# Reading an antibody interface with a DUF4406 domain-containing protein

The target was a DUF4406 domain-containing protein: MKKAMLSQPMAGKTDEEIVATREKAIKVLEEKGYEVVNTLFTDEWYSTDAMKERGVVQIPLCFLAKSLENMSLCHAAYFCKGWENARGCKIEHDAAVAYGLDIIYEEA

The starting binder was an antibody Fv: VH: QVQLVQSGAEVKKPGSSVKVSCKASGYTFDEYYISWVRQAPGQGLEWIGGINPYDGKTNYNAKFQGRVTITVDKSTTTAYMELSSLRSEDTAVYFCARVEGDYGYIVSIVWGQGTTVTVSS VL: DIQMTQSPSSLSASVGDRVTITCKASQSIKERLAWYQQKPGKAPKFLIYAAIPDKSGVPDRFSGSGSGTDFTLTISSLQPEDFATYFCQQLRKRPFTFGQGTKLEIK

Here is the predicted structure of the unmutated complex.
Amino acid sequence: MKKAMLSQPMAGKTDEEIVATREKAIKVLEEKGYEVVNTLFTDEWYSTDAMKERGVVQIPLCFLAKSLENMSLCHAAYFCKGWENARGCKIEHDAAVAYGLDIIYEEA
Amino acid sequence: QVQLVQSGAEVKKPGSSVKVSCKASGYTFDEYYISWVRQAPGQGLEWIGGINPYDGKTNYNAKFQGRVTITVDKSTTTAYMELSSLRSEDTAVYFCARVEGDYGYIVSIVWGQGTTVTVSS
Amino acid sequence: DIQMTQSPSSLSASVGDRVTITCKASQSIKERLAWYQQKPGKAPKFLIYAAIPDKSGVPDRFSGSGSGTDFTLTISSLQPEDFATYFCQQLRKRPFTFGQGTKLEIK
Repeated sequence: MKKAMLSQPMAGKTDEEIVATREKAIKVLEEKGYEVVNTLFTDEWYSTDAMKERGVVQIPLCFLAKSLENMSLCHAAYFCKGWENARGCKIEHDAAVAYGLDIIYEEA
Repeated sequence: QVQLVQSGAEVKKPGSSVKVSCKASGYTFDEYYISWVRQAPGQGLEWIGGINPYDGKTNYNAKFQGRVTITVDKSTTTAYMELSSLRSEDTAVYFCARVEGDYGYIVSIVWGQGTTVTVSS
Repeated sequence: DIQMTQSPSSLSASVGDRVTITCKASQSIKERLAWYQQKPGKAPKFLIYAAIPDKSGVPDRFSGSGSGTDFTLTISSLQPEDFATYFCQQLRKRPFTFGQGTKLEIK
């Protein structure tokens, strides 16, 4: 089964809006035959305290590193509306283009 | 480089409307969230609302819902905040801000210079 | 609405002092708190979000801590340019409310 990752901007959004956008994107990707790789990093390893304890200085960069690792498992990347509003989403997009992933935009 | 330039000061009568502009330059306009904040004389800051210029989706502080409209014009890279039914307590400096996020974090904010709106009879 | 209460409302300190400003939320905001510096007649300046200092354009002497309801901004060695009013803002739930501010005066 082909895998896809999800790139969504989070600035200015509530937790409910982030989850709703994610759920909608997952449905679209599943209808296209993709398995969605989990892109919410909620376990204790990615808590602020745990990251600081292991010496992480640049916390958003740590999330980007994990996101790029997840991208390496994927055939496609899905970009939600406004992905240009987030530094991490823009970098993920550049990586997806450079490494030849199939790119899917919300409202395609 | 990155710059937000706001329209000039305004003096308005109660019951009228004001529309403040925020001209953005030096970056790709529809890639960044725009937030609006105000500050009454000698007072703290108050969030009004914001807009994602990519899709035009807005969010407002309920205090202003029904009186505020935030819009963008992508062709002129300008954001607008219009406040209607003005009262004296709407006298404030109004700021626009470009907000950059990254994985749920705010990583940078660029502010406009502020627009003073005075509401008096 | 989530109420944000800062303390103290004002303080005076000398260059080189360690200064602590607190911000208390009326309900948990997890770590979703921003700190701003504002000098008279100027727009606010973003300092810290989620208790992690933004290294871009923010001196290392500024640090944030806390989660849940109680948050602290610390200036480890006060400089003359740190004279300003400081605001916190919660970004957990709309409306994204600010604290009332803390005015820091340099002796």

Numbering runs sequentially along each chain rather than following an antibody scheme. Binder residues are labelled VH or VL, and unlabelled residues belong to the target.

The site spanned helices and loops. In the starting complex, CDR-H3 lay against a hydrophobic helical patch formed by Ile59, Pro60, Phe63 and Leu64, and reached the neighbouring Arg87, Gly88 and Glu92. CDR-H1 and CDR-H2 met the loop around Asn85, while basic VL side chains faced the acidic Asp15 and Glu17.

All structures and mutation effects were inferred from computational predictions, not measured. Each candidate was built on and compared with the reference, meaning the best design up to that point.

## 1. VH D102N + VL F96Y

The VH D102N + VL F96Y candidate may well bind less tightly than the starting reference, according to the prediction. In CDR-H3, VH Asp102 had rested against Pro60 and Arg87 and hydrogen-bonded to the Gly88 backbone, whereas VL Phe96 in CDR-L3 had no consistent target contact. Removing a negative charge beside an arginine was a plausible cost, but the candidate could not be placed reliably, and neither mutation was tested alone. Both were dropped.

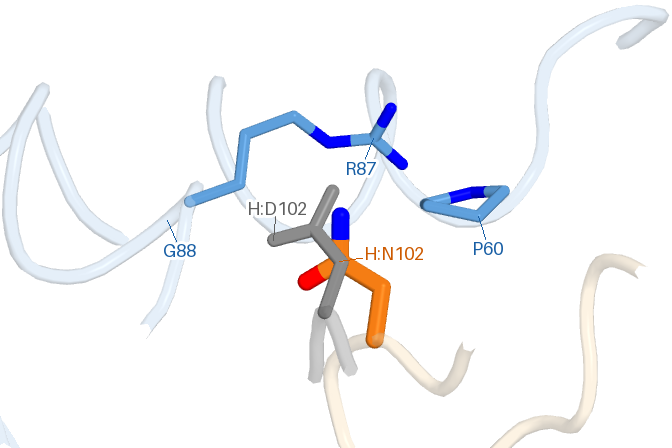
VH D102N is shown with the old side chain in gray, the new one in orange, and target Pro60, Arg87 and Gly88 in blue. Dashes in these pictures mark polar contacts in a single prediction; the text counts only contacts that most of the models share.

## 2. VL R94S

Were the binder to take on VL R94S, the predicted result would be weaker binding. VL Arg94 in CDR-L3 had formed a salt bridge with Glu17 and a hydrogen bond to the Gly12 backbone. Serine is uncharged and was probably too short to replace either, although its modelled complex was too uncertain to confirm this. Arginine stayed.

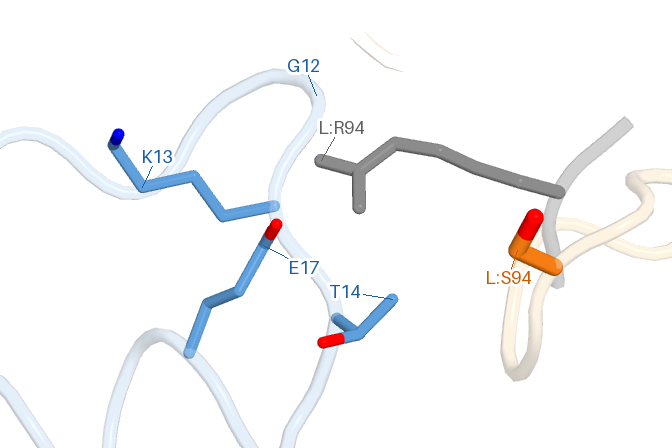
VL R94S is shown beside target Gly12, Lys13, Thr14 and Glu17.

## 3. VH D102E

With VH D102E, the binder was predicted to hold the target less firmly. Glutamate kept the charge of aspartate but added a methylene group. No dependable structure emerged, yet the outcome suggested that charge alone was insufficient and that the fit among Pro60, Arg87 and Gly88 depended on side-chain length. The reference was unchanged.

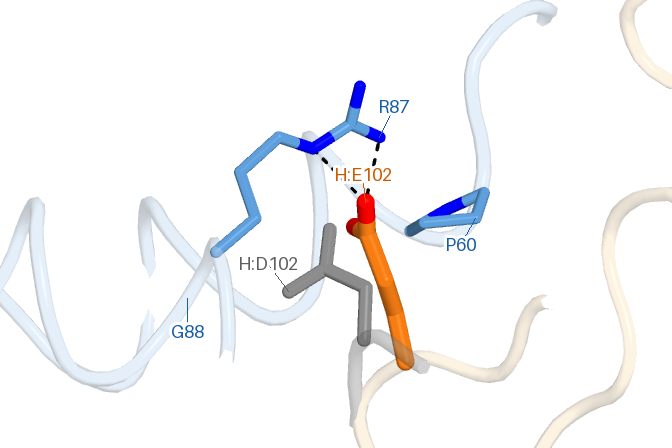
VH D102E is shown among target Pro60, Arg87 and Gly88.

## 4. VH Y103L

Applied to the reference, VH Y103L disfavored predicted binding. VH Tyr103 in CDR-H3 had nestled against Phe63, Leu64, Ser67 and Gly88 while hydrogen-bonding to Glu92. Leucine remained hydrophobic but offered neither a broad ring nor a hydroxyl. Either loss could have mattered, and the uncertain placement of the candidate left this open. The mutation was set aside.

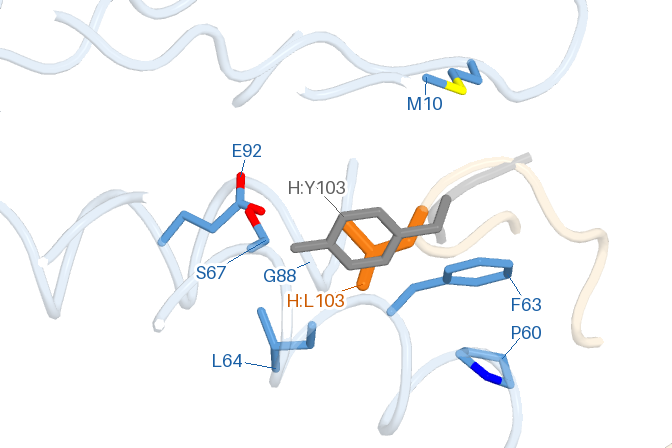
VH Y103L is shown with surrounding target residues, including Phe63, Leu64, Ser67 and Glu92.

## 5. VH Y103N

For VH Y103N, the model expected binding to fall. Asparagine can form hydrogen bonds, but it is short and has little nonpolar surface to offer Phe63 and Leu64. Its contacts could not be read with confidence. Together with the leucine result, this suggested that the position needed tyrosine's combination of bulk and a polar tip, and tyrosine was retained.

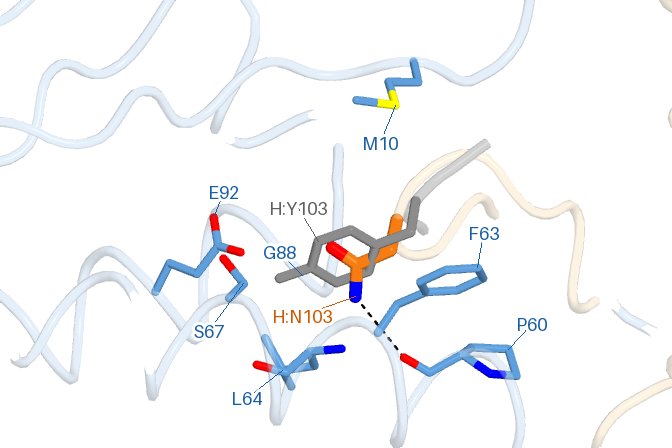
VH Y103N is shown near target Pro60, Phe63, Leu64 and Glu92.

## 6. VL F96W

Relative to the reference, VL F96W made the modelled interaction stronger. Where phenylalanine had made no lasting contact, tryptophan lay against Thr14, presumably because its larger ring spanned the gap from CDR-L3. VH Asp102 also gained a salt bridge with Arg87, so part of the benefit may have been indirect. This candidate became the reference.

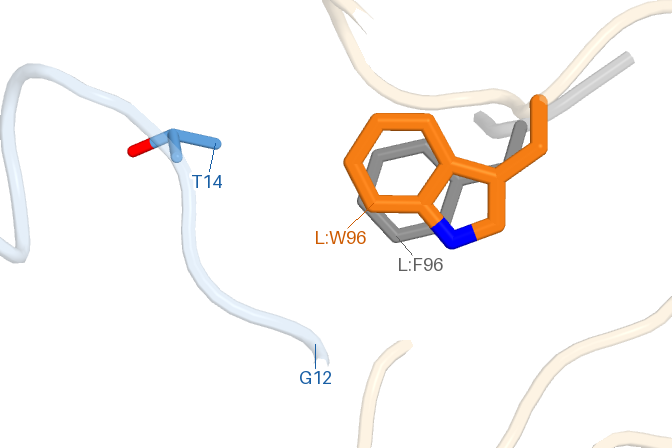
VL F96W is shown beside target Gly12 and Thr14.

## 7. VH G101R + VH Y103K

As modelled, the VH G101R + VH Y103K candidate may well bind far less tightly than the reference. VH Gly101 had only grazed Ala11, while VH Tyr103 had covered the hydrophobic patch and bonded to Glu92. The mutations put two long cations in a loop facing Arg87 and removed the aromatic ring. Repulsion, lost packing or a distorted CDR-H3 could each have contributed, but no trustworthy structure distinguished them. Neither mutation was kept.

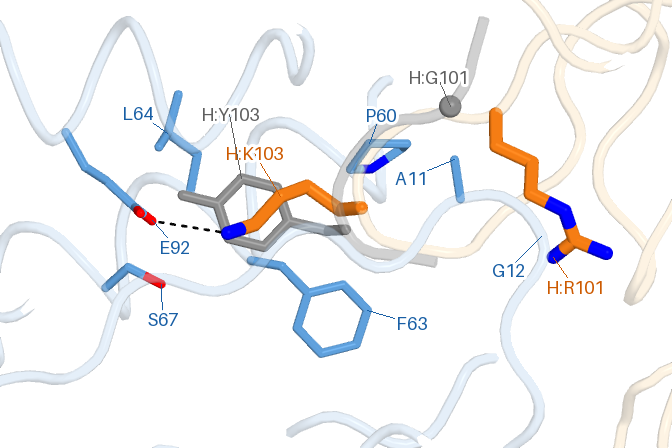
VH G101R + VH Y103K is shown with target residues including Ala11, Phe63, Leu64 and Glu92.

## 8. VH Y33H + VL R32G

Were the binder to adopt VH Y33H + VL R32G, the expected result would be little change in binding. In CDR-H1, VH Tyr33 had lacked a stable contact, and histidine merely brushed Asn85. In CDR-L1, glycine gave up the salt bridge from VL Arg32 to Asp15. Elsewhere, VH Asp102 lost its salt bridge with Arg87, and VL Glu31 gained a hydrogen bond to the Thr48 backbone. The changes may have offset one another, or those bridges may have contributed little. The reference stood.

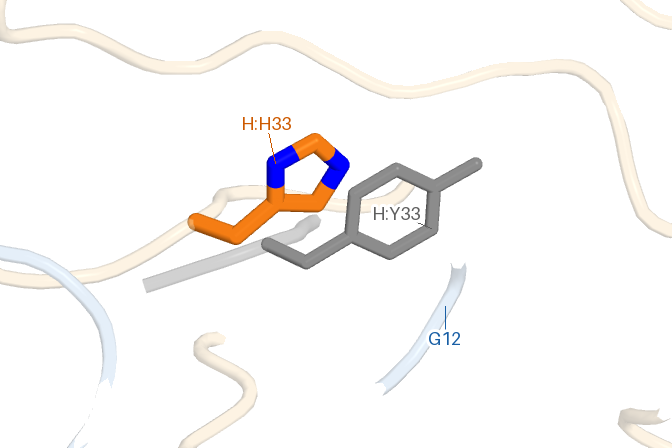
VH Y33H is shown next to target Gly12.

## 9. VL A51L

With VL A51L, the modelled binder held the target about as firmly. VL Ala51 in CDR-L2 had made glancing contact with Lys52, and the larger leucine leaned on Thr48 instead. The position apparently tolerated extra bulk without profiting from it, and alanine remained.

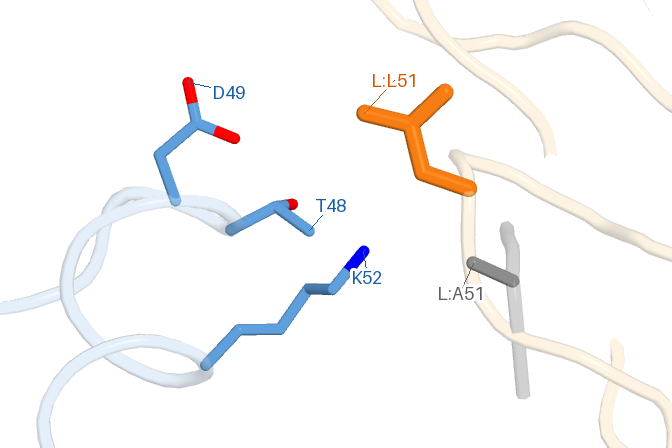
VL A51L is shown beside target Thr48, Asp49 and Lys52.

## 10. VH Y54F + VH D102N

Introduced into the reference, VH Y54F + VH D102N disfavored computed binding. The binder settled on the target in a different arrangement. In CDR-H2, VH Phe54 met Ala11 and Asn85, where tyrosine had met Glu84. VH Asn102 lay against Phe63, without the aspartate's contacts to Pro60, Arg87 and Gly88. Both candidates carrying VH D102N had now fared worse, which cast suspicion on that mutation without isolating it. The pair was discarded.

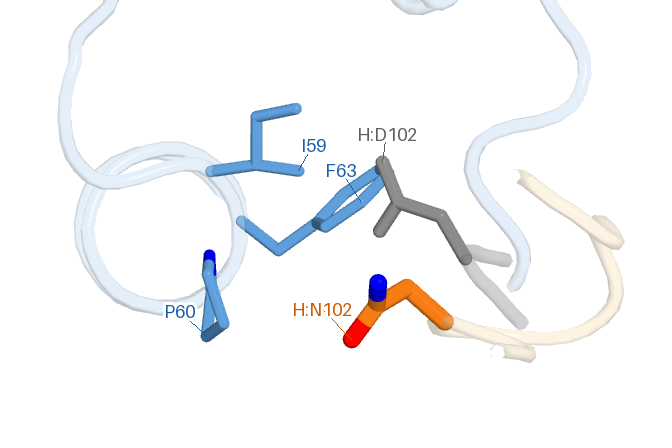
VH D102N is shown near target Ile59, Pro60 and Phe63, with the old binder superimposed on the new pose.

## 11. VH Y105F + VH V107E

For VH Y105F + VH V107E, the model expected binding to rise sharply. Both positions sat in CDR-H3. VH Val107 had scarcely reached Pro60 and Arg87, whereas glutamate pressed against Pro60 and formed a salt bridge with Arg87. VH Phe105 stayed on Ile59 and Pro60 but lost the tyrosine's contact with Phe63 and its hydrogen bond to Thr48. VL Glu31 now rested on Thr48 and bonded to its backbone, and VL Ile52 gained contact with Lys52.

The added charge pairing with Arg87 was an attractive explanation, though the gain could be assigned only to the two mutations together. Both joined VL F96W in the new reference.

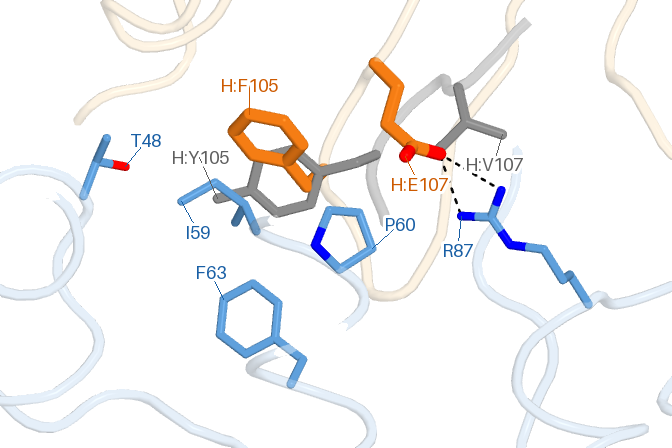
VH Y105F + VH V107E is shown with target Thr48, Ile59, Pro60, Phe63 and Arg87.

## 12. VH D30N + VH E107Q

Relative to the reference, VH D30N + VH E107Q made the predicted interaction weaker. VH position 30 in CDR-H1 only skimmed Asn85 before and after. VH Gln107 kept the Pro60 contact but exchanged the salt bridge for hydrogen bonds to Gln58 and Arg87. VH Asp102 also lost its packing against Arg87, and VL Glu31 lost its contacts with Thr48. Since glutamine resembles glutamate in shape, the result pointed to the value of charge at VH position 107, although VH D30N could have contributed. Neither was carried forward.

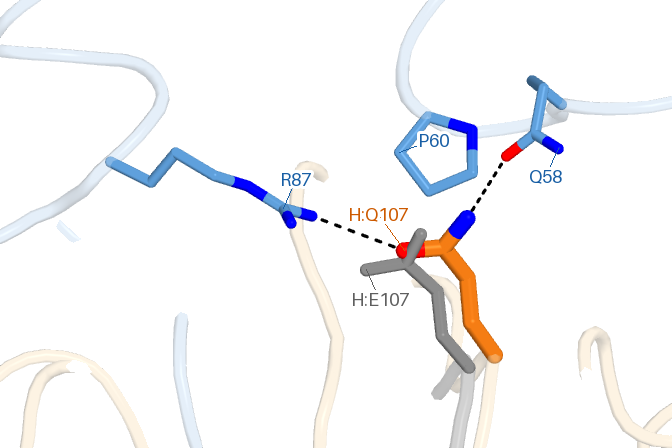
VH E107Q is shown among target Gln58, Pro60 and Arg87.

## 13. VL R94S

Taken alone on the current reference, VL R94S may well loosen binding, the prediction indicated. This time the contacts could be read. Serine lost the bonds to Glu17 and the Gly12 backbone and kept only a faint touch on Thr14. Salt bridges from VL Lys30 to Asp15 and from VL Arg92 to Glu16 also disappeared. New contacts from VH Asn52 to Asn85, VH Tyr54 to Glu84 and VH Asn59 to Gly12 apparently did not compensate. Arginine was again retained.

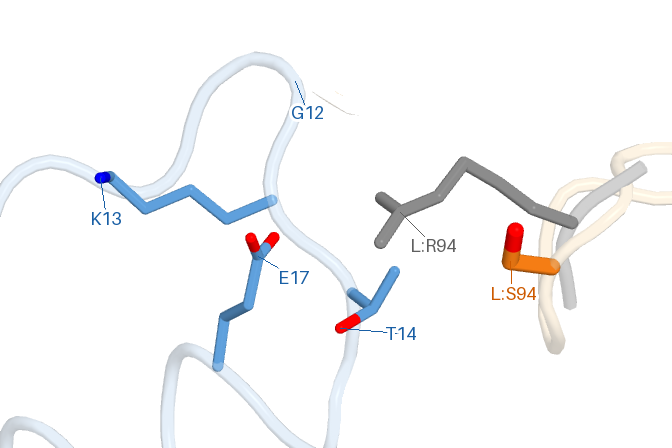
VL R94S is shown with target Gly12, Lys13, Thr14 and Glu17.

## 14. VH D102Y + VL A50Q

Were the binder to acquire VH D102Y + VL A50Q, the computed result would be a large loss of binding. VL Ala50 in CDR-L2 had been in marginal contact with Thr48, while VH Asp102 had engaged Pro60, Arg87 and Gly88. A bulky, neutral ring in place of that small acid seemed the likelier cause, but the mutations were not separated and the complex was too uncertain to interpret. Both were rejected.

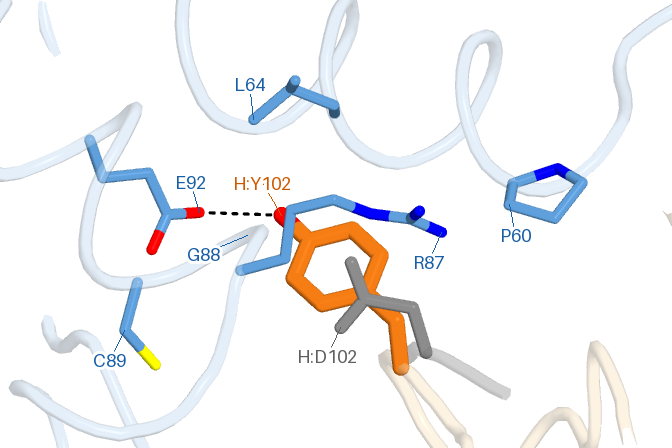
VH D102Y is shown with target residues including Pro60, Leu64, Arg87 and Gly88.

## 15. VH N52I

With VH N52I, the binder was expected to hold the target more firmly. VH Asn52 in CDR-H2 had only just reached Ala11, whereas isoleucine sat against Lys13. Lysine carries a long hydrocarbon stem beneath its charge, which probably suited a nonpolar neighbour. This candidate became the reference.

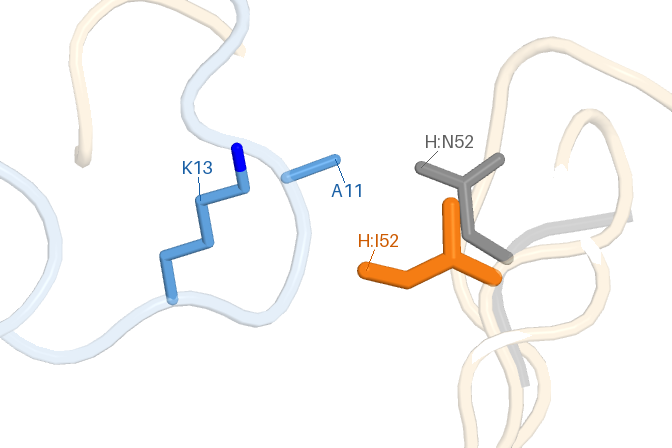
VH N52I is shown beside target Ala11 and Lys13.

## The best design and what the target favored

The best design combined VH N52I + VH Y105F + VH V107E + VL F96W: VH: QVQLVQSGAEVKKPGSSVKVSCKASGYTFDEYYISWVRQAPGQGLEWIGGIIPYDGKTNYNAKFQGRVTITVDKSTTTAYMELSSLRSEDTAVYFCARVEGDYGFIESIVWGQGTTVTVSS VL: DIQMTQSPSSLSASVGDRVTITCKASQSIKERLAWYQQKPGKAPKFLIYAAIPDKSGVPDRFSGSGSGTDFTLTISSLQPEDFATYFCQQLRKRPWTFGQGTKLEIK

It was predicted to bind far better than the starting binder, and its interface was modelled with confidence.

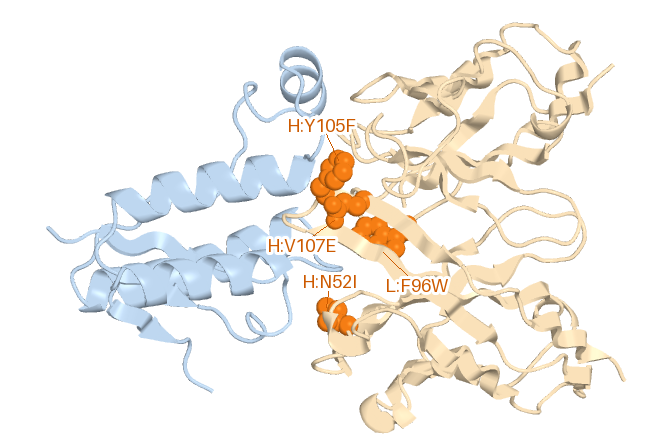
The whole final complex is shown with the target in pale blue, the binder in pale orange and the side chains that differ from the start as orange spheres.

The predictions favored an interface centred on CDR-H3, with the acidic VH Glu100, VH Asp102 and VH Glu107 gathered around Arg87. Beside them, VH Tyr103 covered the hydrophobic helix and bonded to Glu92, and VH Phe105 set a second ring against Ile59 and Pro60.

On the light chain, the predictions favored basic side chains opposite Asp15, Glu16 and Glu17. The evidence was clearest for VL Arg94, while VL Arg32 appeared dispensable in one paired test. Larger or more hydrophobic side chains helped where they reached the adjacent target loop, as VL Trp96 did at Thr14 and VH Ile52 at Lys13.

The predictions argued against lengthening VH Asp102, replacing VH Tyr103 with a nonaromatic residue, or shortening VL Arg94 to serine. On the less direct evidence of paired mutations, they also argued against neutralizing VH position 102 or 107, or adding positive charge to CDR-H3 near the target's Arg87.